# Fitting a nanobody to a mixed polar and nonpolar protein surface

A surface that mixes nonpolar side chains, opposite charges and exposed backbone poses a chemical problem: a binder has to cover the greasy patches while replacing the hydrogen bonds that polar groups lose when water is displaced. Such a site was the subject here, on a kinase domain-containing protein from Nonomuraea, of which the sequence used may be a single domain. The binder was a 120-residue nanobody. Nothing was tested at the bench, and all structures and changes in binding were computed.

Target sequence: QPGSLNLHLQQRAGAGVSLAWSLQVLDQVLAGLQAAALSDIIHLDIKPQNIVLDGPANIRIIDWGMSQLHQAGKSVSTVSPGGTKWFASPEQLGATDAAPSGLSDLYGVGALAYWLLTGQAPLRREIETTIGTDAGADLLQVRHLMQAGTRPERADHLTPNVPEHLGRLIDQWLNYTPTNRIPHGMNPTAALSWARTALS

Starting nanobody: EVQLVESGGGLVQPGGSLRLSCTTSTSIFSLYRMGWYRQAPGKQRELVASIITPRFINYADSMKGRFTISRDNARNTVFLEMNNLTTEDTAVYYCNARGRYGVDDSPSYWGQGTQVTVSS

Backbone model:
């Protein structure tokens, strides 16, 4: 997709990525998801390929096809061509019996944040020792890694310019269990509003 | 286009040490994930070590702490220090560069490889 976040950063090997810029991008993604949630719409396919740059720090979320399948009552298990497994939540990969929800979008934002701040999708570092090749992991391997309790290394441990509280926040959004992605006892409908406040 | 040139391979006795170097042509070297892979005859190429930053390093479990990857961004060079070598370390060692923000289909660049032979 021309103008997509993945192409922009890949072509420059991440030149120009800063913490401040990343936070602006993430806030706009959360704002877009929050707006959709007002109409009971969840995206279910948040990844760099679906974020289009529409100015220096202006973004648009595209490819709501997974949302349309979900609204029609169809299965929303991951069948994405082109290797989007790294940004899919455990429930989308079938690692748990939980149904995808708005908290699945929060996981997707967590994975996007991790990728923006470290330069690599979560769990990719952890699975490379097992695969031993440049070919990448398949969906089943990623699911099994999640089910085994493997956690991505904290972003603030890998990248010194990431504040500790942001590293903890991203790690929380990447929790295996959807209800643990938000503060204990919080209503899930408040998740995106809370996430924007927590990010600032 | 990234070009990679490995050096430092050779013949060494068991228990010996070698230091491999890989120099790259790109002015944006510091933005790349660099890696070392190896391939023994009849086997699949396998990860040895990779580095993005000094805090973001990955080692294959089989290296038993004997190998150390590092990089010198000012000289566009990545290194692999190999200690306590055994005959099982005999392989062609390949340098790899990959853009940090790649997803599954991101391009990857490979050197031609340097032979390491561990033999009495």
């Amino acid at each position: 997709q021309p103008g997509s976040l993945n192409l922009h950063l890949q072509q420059r090997a991440g030149a120009g990525v800063s913490l401040a810029w990343s936070l602006q991008v993430l806030d706009q993604v959360l704002a877009g998801l929050q707006a959709a949630a007002l109409s009971d719409i969840i995206h279910l396919d948040i990844k760099p390929q679906n974020i289009v740059l529409d100015g220096p720090a202006n973004i648009r979320i595209i490819d709501w096809g997974m949302s349309q399948l979900h609204q029609a009552g169809k299965s929303v298990s991951t069948v994405s061509p082109g290797g989007t497994k790294w940004f899919a939540s455990p429930e989308q990969l079938g690692a748990t019996d939980a149904a995808p929800s708005g908290l699945s979008d929060l996981y997707g934002v967590g994975a996007l944040a991790y990728w923006l701040l470290t330069g690599q999708a979560p769990l990719r570092r952890e699975i490379e020792t097992t695969i031993g090749t440049d070919a990448g992991a398949d969906l089943l391997q990623v699911r099994h890694l999640m089910q085994a309790g493997t956690r991505p290394e904290r972003a603030d441990h890998l990248t010194p310019n990431v504040p500790e509280h942001l590293g903890r926040l991203i790690d929380q959004w990447l929790n295996y269990t959807p209800t643990n992605r938000i503060p204990h006892g919080m209503n899930p409908t408040a998740a995106l509003s809370w996430a924007r406040t927590a990010l600032s | 286009e990234v070009q990679l040139v490995e050096s430092g391979g050779g013949l060494v006795q068991p228990g010996g040490s070698l230091r491999l170097s890989c120099t790259t042509s790109t002015s944006i070297f510091s933005l790349y994930r660099m890696g070392w892979y190896r391939q023994a005859p009849g086997k699949q190429r396998e990860l040895v070590a990779s580095i993005i930053t000094p805090r973001f390093i990955n080692y294959a479990d089989s290296m038993k702490g004997r190998f150390t990857i590092s990089r010198d961004n000012a000289r566009n060079t990545v290194f692999l220090e190999m200690n306590n070598l055994t005959t099982e370390d005999t392989a062609v060692y390949y340098c790899n560069a990959r853009g940090r923000y790649g997803v599954d289909d991101s391009p990857s660049y490979w050197g031609q490889g340097t032979q390491v032979t561990v033999s009495s």

Residues were numbered sequentially along each chain, without an antibody numbering scheme. Each mutant was built on, and compared with, the best design so far, called the working design.

## CDR3 against the target's helices

The first mutant had methionine in place of Tyr101, in the nanobody's third binding loop, CDR3. The tyrosine lay against target Leu9, Gly14, Val17, Trp115, Leu116 and Gly119, and its hydroxyl bonded to the backbone of Leu116. Predicted affinity was far lower, and no reliable complex emerged. A flexible chain probably could not fill this nonpolar pocket as a broad, flat ring did.

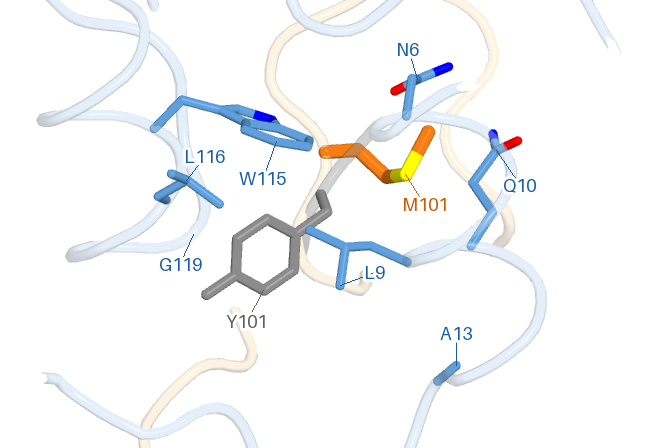
Methionine (orange) in place of Tyr101 (gray), with target residues in blue, including Leu9, Trp115 and Leu116. Dashes in these pictures mark polar contacts in a single prediction; the discussion ignores those that don't recur across predictions.

Next came tyrosine in place of Arg100, a CDR3 residue whose side chain hydrogen-bonded to the backbone of target Thr118. This was predicted to impair binding severely, and left the nanobody's position uncertain. A stiff phenol may have been unable to reach the backbone carbonyl as arginine did.

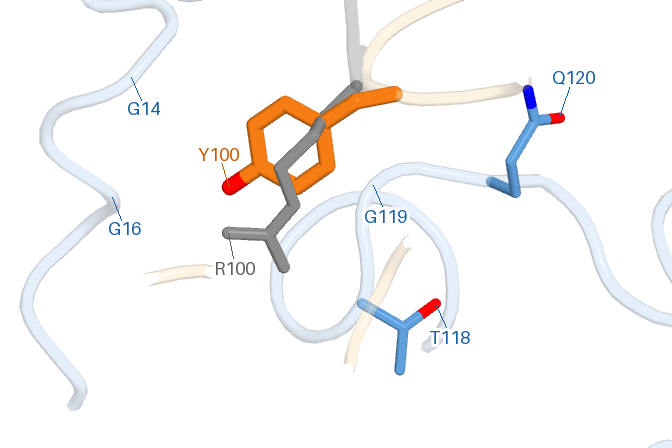
Tyrosine in place of Arg100, near target Thr118, Gly119 and Gln120.

Leucine was then tried in place of Arg98, which formed salt bridges from CDR3 to target Glu128 and Asp134 while lying close to the like-charged Arg124. By the model, the mutant was less likely to bind, and it had no dependable placement. Any relief from repulsion was apparently outweighed by the loss of a long, polar side chain beside the acids.

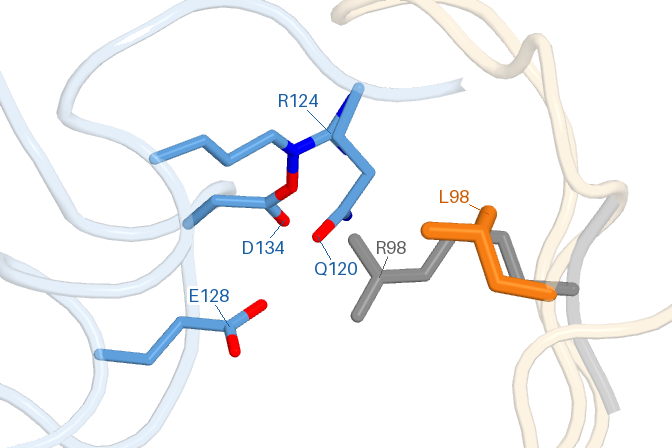
Leucine in place of Arg98, with target Arg124, Glu128 and Asp134.

Another mutant carried histidine in place of Asp104. This CDR3 aspartate touched target Gly83, paired with Lys85 and hydrogen-bonded to Trp86. Predicted affinity fell sharply, with no trustworthy structure to inspect. Either the lost negative charge or the bulk of the ring could have been responsible.

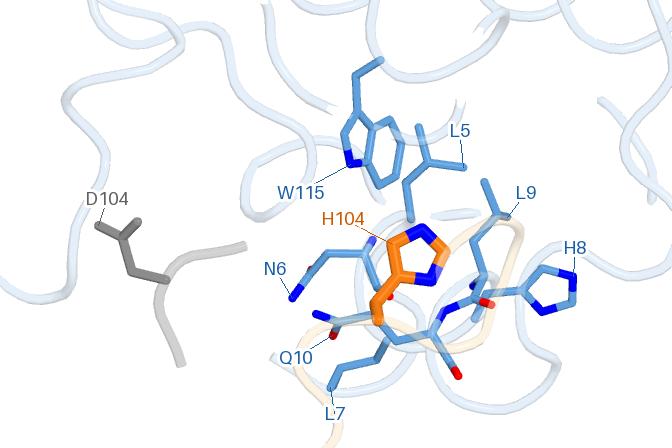
Histidine in place of Asp104, with the mutant laid onto the earlier design's pose near target Asn6, Leu9, Gln10 and Trp115.

Tryptophan in place of Arg100 again altered the side chain that bonded to the backbone of target Thr118. The model made binding far less likely and could not settle on a complex. An indole can donate a hydrogen bond, but its rigid bulk presumably suited this spot poorly.

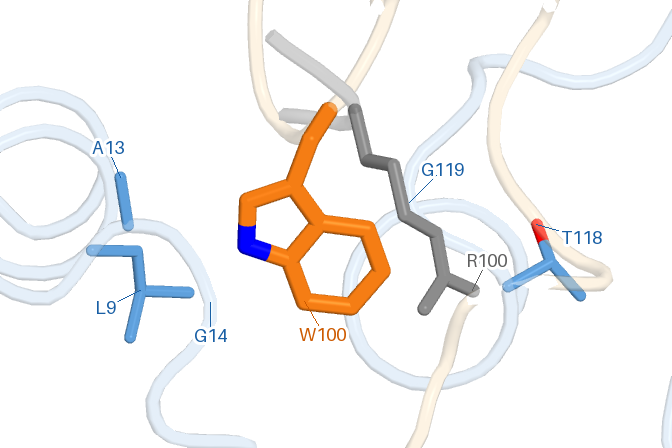
Tryptophan in place of Arg100, near target Ala13, Gly14 and Thr118.

## CDR2 and the patch around target Leu158

In CDR2, tyrosine was put in place of Phe56, whose ring rested on target Thr118, Gln120, Arg125 and Leu158. Predicted affinity was essentially unchanged. The new ring kept these contacts except Gln120, which nanobody Ile52 took up, and framework Tyr37 left target Thr133. The hydroxyl found no partner and seemed to add nothing, so Phe56 stayed.

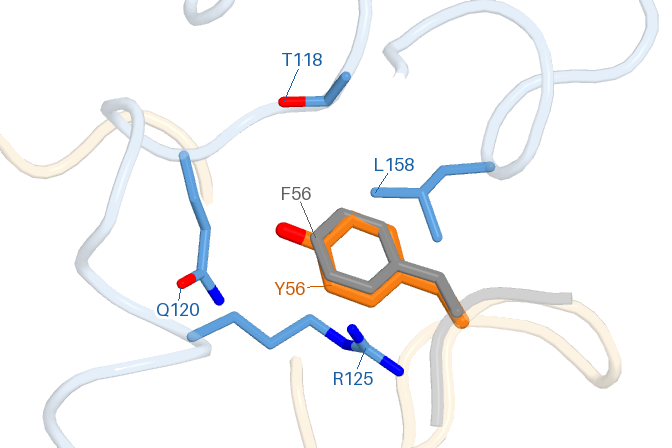
Tyrosine in place of Phe56, among target Thr118, Gln120, Arg125 and Leu158.

The neighboring substitution was valine in place of Arg55, which lay across target Leu158 and Pro160. The mutant was about as likely to bind, by the model, and was not kept. Valine touched only Pro160, while nanobody Tyr37 lost target Thr133 and nanobody Arg98 lost its salt bridge to Glu128. A modest nonpolar contact appeared sufficient at position 55.

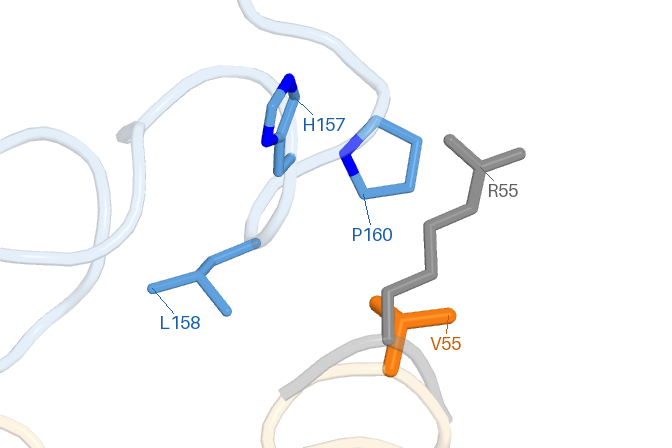
Valine in place of Arg55, beside target His157, Leu158 and Pro160.

## The middle of CDR3

Asparagine in place of Arg100 offered a small polar group to the backbone of target Thr118, the arginine's partner. The substitution was predicted to impair binding greatly, and no credible complex was found. Together with the aromatic mutants, this suggested that the position needed arginine's flexible reach, its charge, or both.

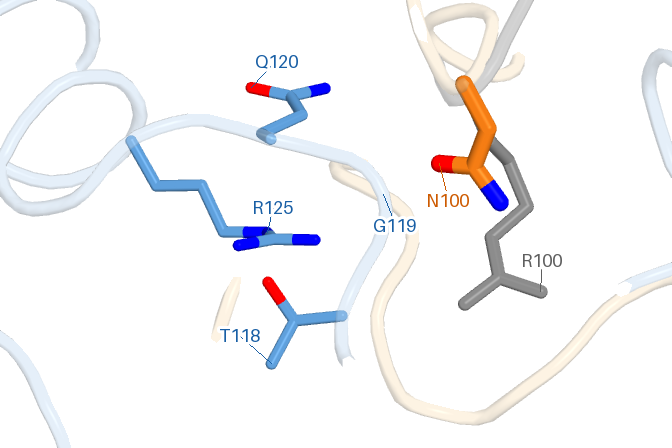
Asparagine in place of Arg100, with target Thr118, Gln120 and Arg125.

Proline was tried in place of Gly102, whose backbone hydrogen-bonded to target Arg124. Predicted affinity was much lower, and the binding geometry was unresolved. Proline restricts the backbone and lacks an amide hydrogen, either of which could have disturbed the loop.

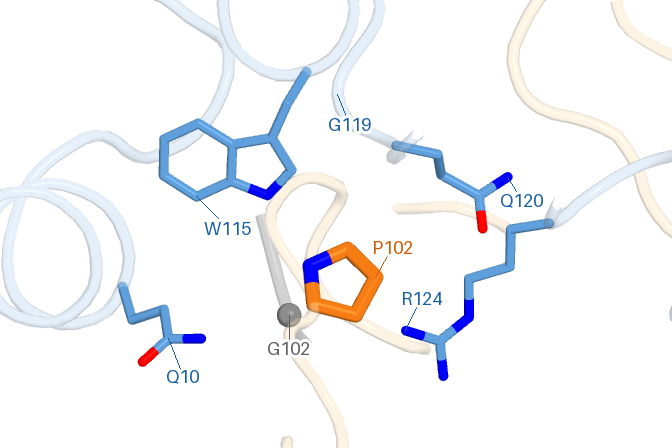
Proline in place of Gly102, near target Gln10, Trp115 and Arg124.

Threonine in place of Gly102 changed the same link to target Arg124. It was predicted to improve binding, and this mutant became the working design. The backbone bond survived, and nanobody Ile52, Asn58 and Val103 gained contacts with target Gln120, Thr129 and Pro48, respectively. Threonine may have steadied the loop in a shape that proline could not adopt. Nanobody Asp104 lost its bonds to target Lys85 and Trp86, so those bonds alone were unlikely to explain the histidine result.

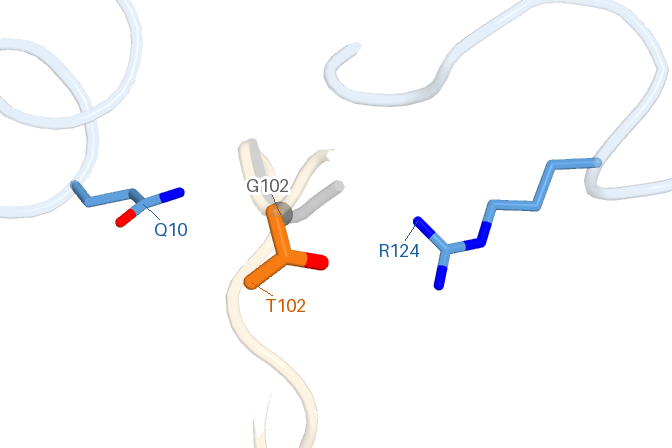
Threonine in place of Gly102, with target Gln10 and Arg124.

## Contacts across the binding loops

One mutant combined glutamine in place of Ile28, lysine in place of Ile57, alanine in place of Arg98 and glutamine in place of Asp104. Ile28, in CDR1, had no lasting contact. The backbones of Ile57 and Asp104 bonded to target Arg125 and Arg124, respectively, and Arg98 paired with Glu128. By the model, binding was far less likely, and no convincing arrangement appeared. Positions 98 and 104 had each been sensitive before, but the blame could not be apportioned.

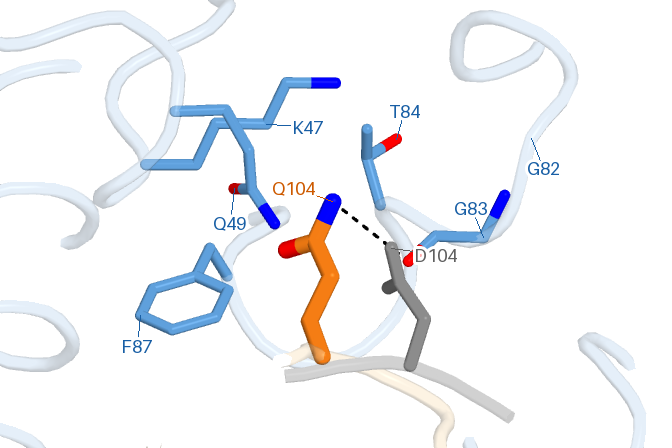
Glutamine in place of Asp104, near target Gln49, Gly83 and Phe87.

Another combination had asparagine in place of Ile28, glutamine in place of Phe56, phenylalanine in place of Tyr101 and methionine in place of Thr102. Ile28 was still free of steady contacts, Phe56 covered the patch around target Leu158, Tyr101 filled the pocket at Leu9 and Trp115, and Thr102 held Arg124 through its backbone. Predicted affinity rose greatly, and all four substitutions entered the working design.

Asn28 only grazed target Gln11. Gln56 hydrogen-bonded to target Gln120 and the Thr118 backbone while still touching Leu158. Phe101 stayed in the pocket without the bond to Leu116, suggesting that the ring mattered more than the hydroxyl. Met102 kept the Arg124 bond and lay against target Leu7 and Gln10. Elsewhere, the backbones of nanobody Leu31 and Arg100 bonded to target Gln10, and Ser50 bonded to Glu128. No single substitution could be credited with the gain.

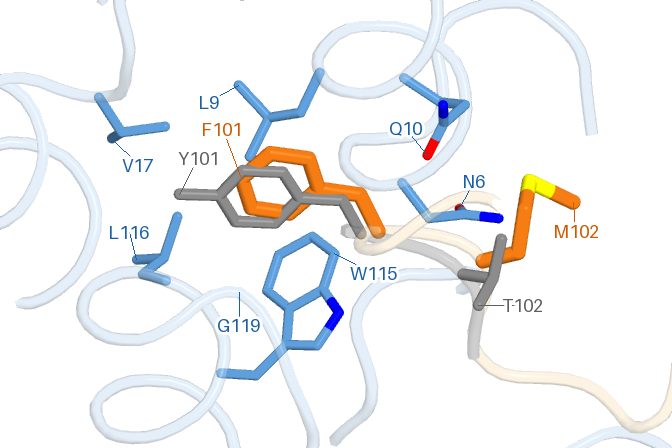
Phenylalanine in place of Tyr101 and methionine in place of Thr102, with target Leu9, Gln10, Val17 and Trp115.

Threonine was next put in place of Gln56, which linked target Thr118, Gln120 and Leu158. A large loss of binding was predicted. Threonine bonded only to the Leu158 backbone, and nanobody Leu47, Ser50 and Arg55 lost contacts with target Gly132, Glu128 and Leu158, respectively. It was probably too short to span a patch that phenylalanine, tyrosine and glutamine had all reached across.

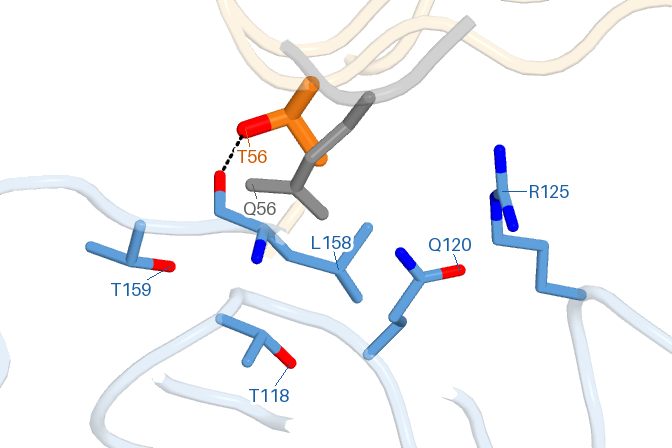
Threonine in place of Gln56, among target Thr118, Gln120 and Leu158.

## The rim and center of the interface

Proline was introduced in place of Ser108, a CDR3 residue that by then had no steady contact with the target. The model rated this mutant more likely to bind, and it became the working design. Proline made no lasting contact either. However, framework Arg45 gained a backbone-to-backbone bond with target Asp134, nanobody Leu47 shifted its packing from Gly132 to Thr129, and nanobody Arg55 bonded to the His157 backbone. The benefit was presumably indirect, perhaps from a stiffer loop.

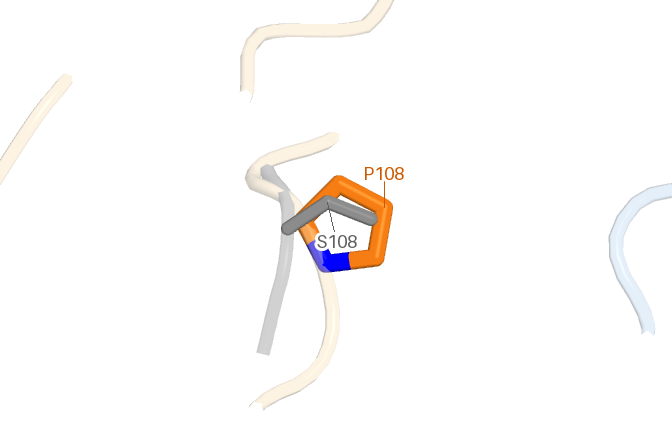
Proline in place of Ser108, with no target residue close enough to be drawn.

A further mutant had phenylalanine in place of Leu31, tyrosine in place of Ile52, phenylalanine in place of Arg55 and glutamate in place of Asn58. Leu31 had contacted target Gln10, Ile52 had touched Gln120, and Arg55 had reached His157, Leu158 and Pro160. Asn58 had bonded to target Glu128 and the Arg125 backbone. Predicted affinity dropped steeply, and the complex could not be placed with confidence. Crowding by the rings or repulsion between Glu58 and target Glu128 was plausible, though neither was isolated.

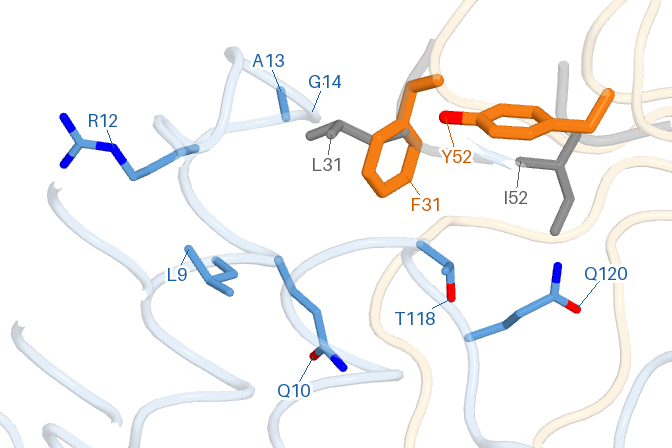
Phenylalanine in place of Leu31 and tyrosine in place of Ile52, near target Gln10, Ala13 and Gln120.

Tyrosine in place of Asn58 was examined alone, replacing the CDR2 amide that bonded to target Arg125 and Glu128 and touched Thr129. It was predicted to impair binding markedly. The tyrosine lay on Arg125 and bonded to Gln120 instead. Nanobody Leu47 and Ser50 lost target Glu128, Arg45 lost its backbone bond to Asp134, and Arg33 came close to the like-charged Arg124. Despite some new packing elsewhere, the ring seemed to disrupt a polar network that the compact amide had fitted.

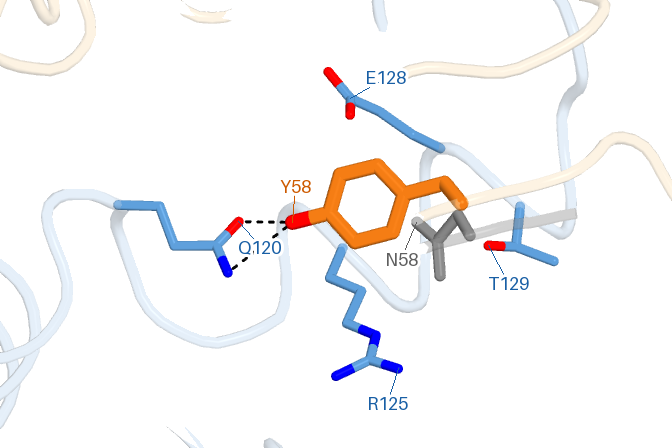
Tyrosine in place of Asn58, with target Gln120, Arg125, Glu128 and Thr129.

Alanine was tried in place of Val103, which nestled from CDR3 among target Asn6, Gln49, Phe87 and Trp115. By the model, this mutant was much less likely to bind. Alanine reached only Gln49, and the backbones of nanobody Leu31 and Met102 lost their bonds to target Gln10 and Arg124. Nanobody Asp104 gained contacts with target Trp86 and Arg124, but these apparently could not make up for an underfilled pocket.

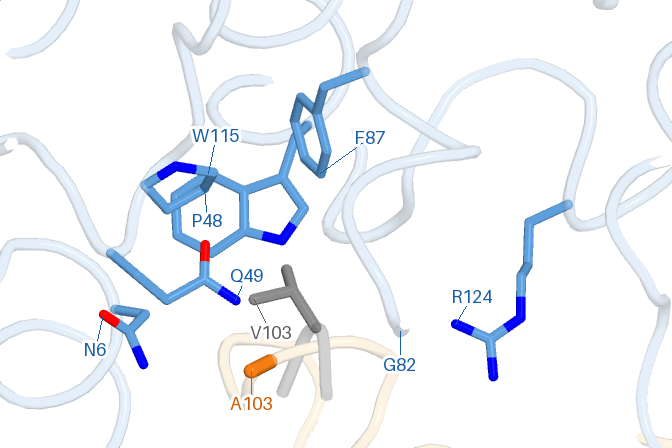
Alanine in place of Val103, among target Asn6, Gln49, Phe87 and Trp115.

Serine in place of Tyr59 removed a CDR2 ring that only brushed target Thr129. Predicted affinity stayed about level, and the substitution was not kept. Serine's contact was just as faint, so the side chain probably contributed little.

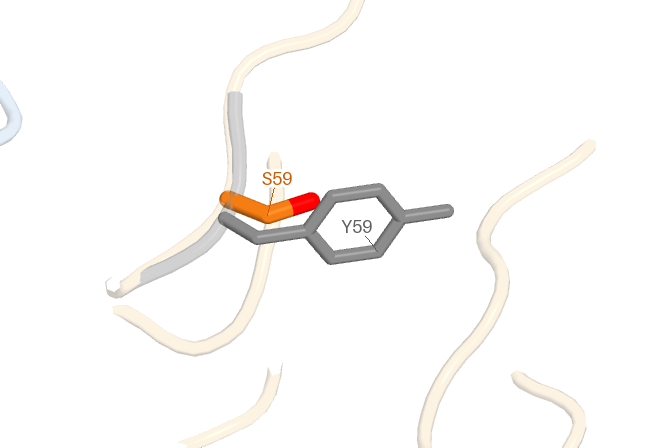
Serine in place of Tyr59, with no target residue near enough to be shown.

## The interface as a whole

The best design was the working design that carried Asn28, Gln56, Phe101, Met102 and Pro108. Its predicted affinity was far higher than that of the starting nanobody, and its interface was modelled with confidence.

Final nanobody: EVQLVESGGGLVQPGGSLRLSCTTSTSNFSLYRMGWYRQAPGKQRELVASIITPRQINYADSMKGRFTISRDNARNTVFLEMNNLTTEDTAVYYCNARGRFMVDDSPPYWGQGTQVTVSS

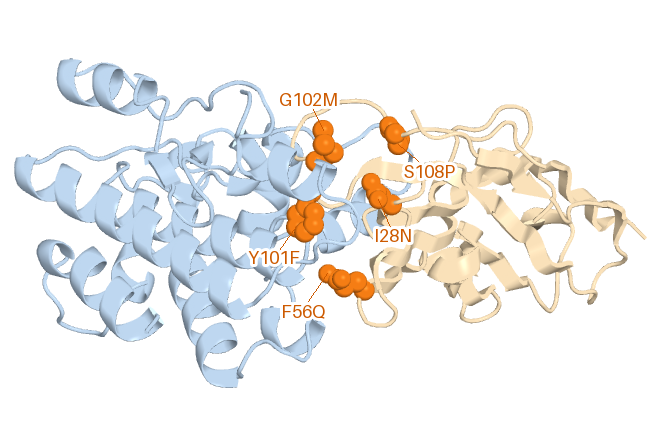
The final complex, with the target in pale blue, the nanobody in pale orange and the side chains that differ from the start as orange spheres.

The predictions favored a binder anchored through CDR3. They called for an aromatic ring at position 101 against target Leu9, Val17 and Trp115, valine's nonpolar bulk at 103 against Phe87 and Trp115, and arginine at 100 to reach the Thr118 backbone. Position 102 accepted threonine or methionine with its backbone bond to target Arg124 intact, and proline helped at 108. Arg98 and Asp104 were best left alone, although neither retained its original salt bridges and the final contacts did not explain their value.

In CDR2, the model favored a side chain at 56 long enough to span target Thr118 and Leu158, and a compact amide at 58 beside Arg125 and Glu128. Positions 55 and 59 tolerated smaller residues. The changes it disfavored were shortening residues 56, 100 or 103, putting rings at 58 or 100, removing the ring at 101, and placing proline at 102.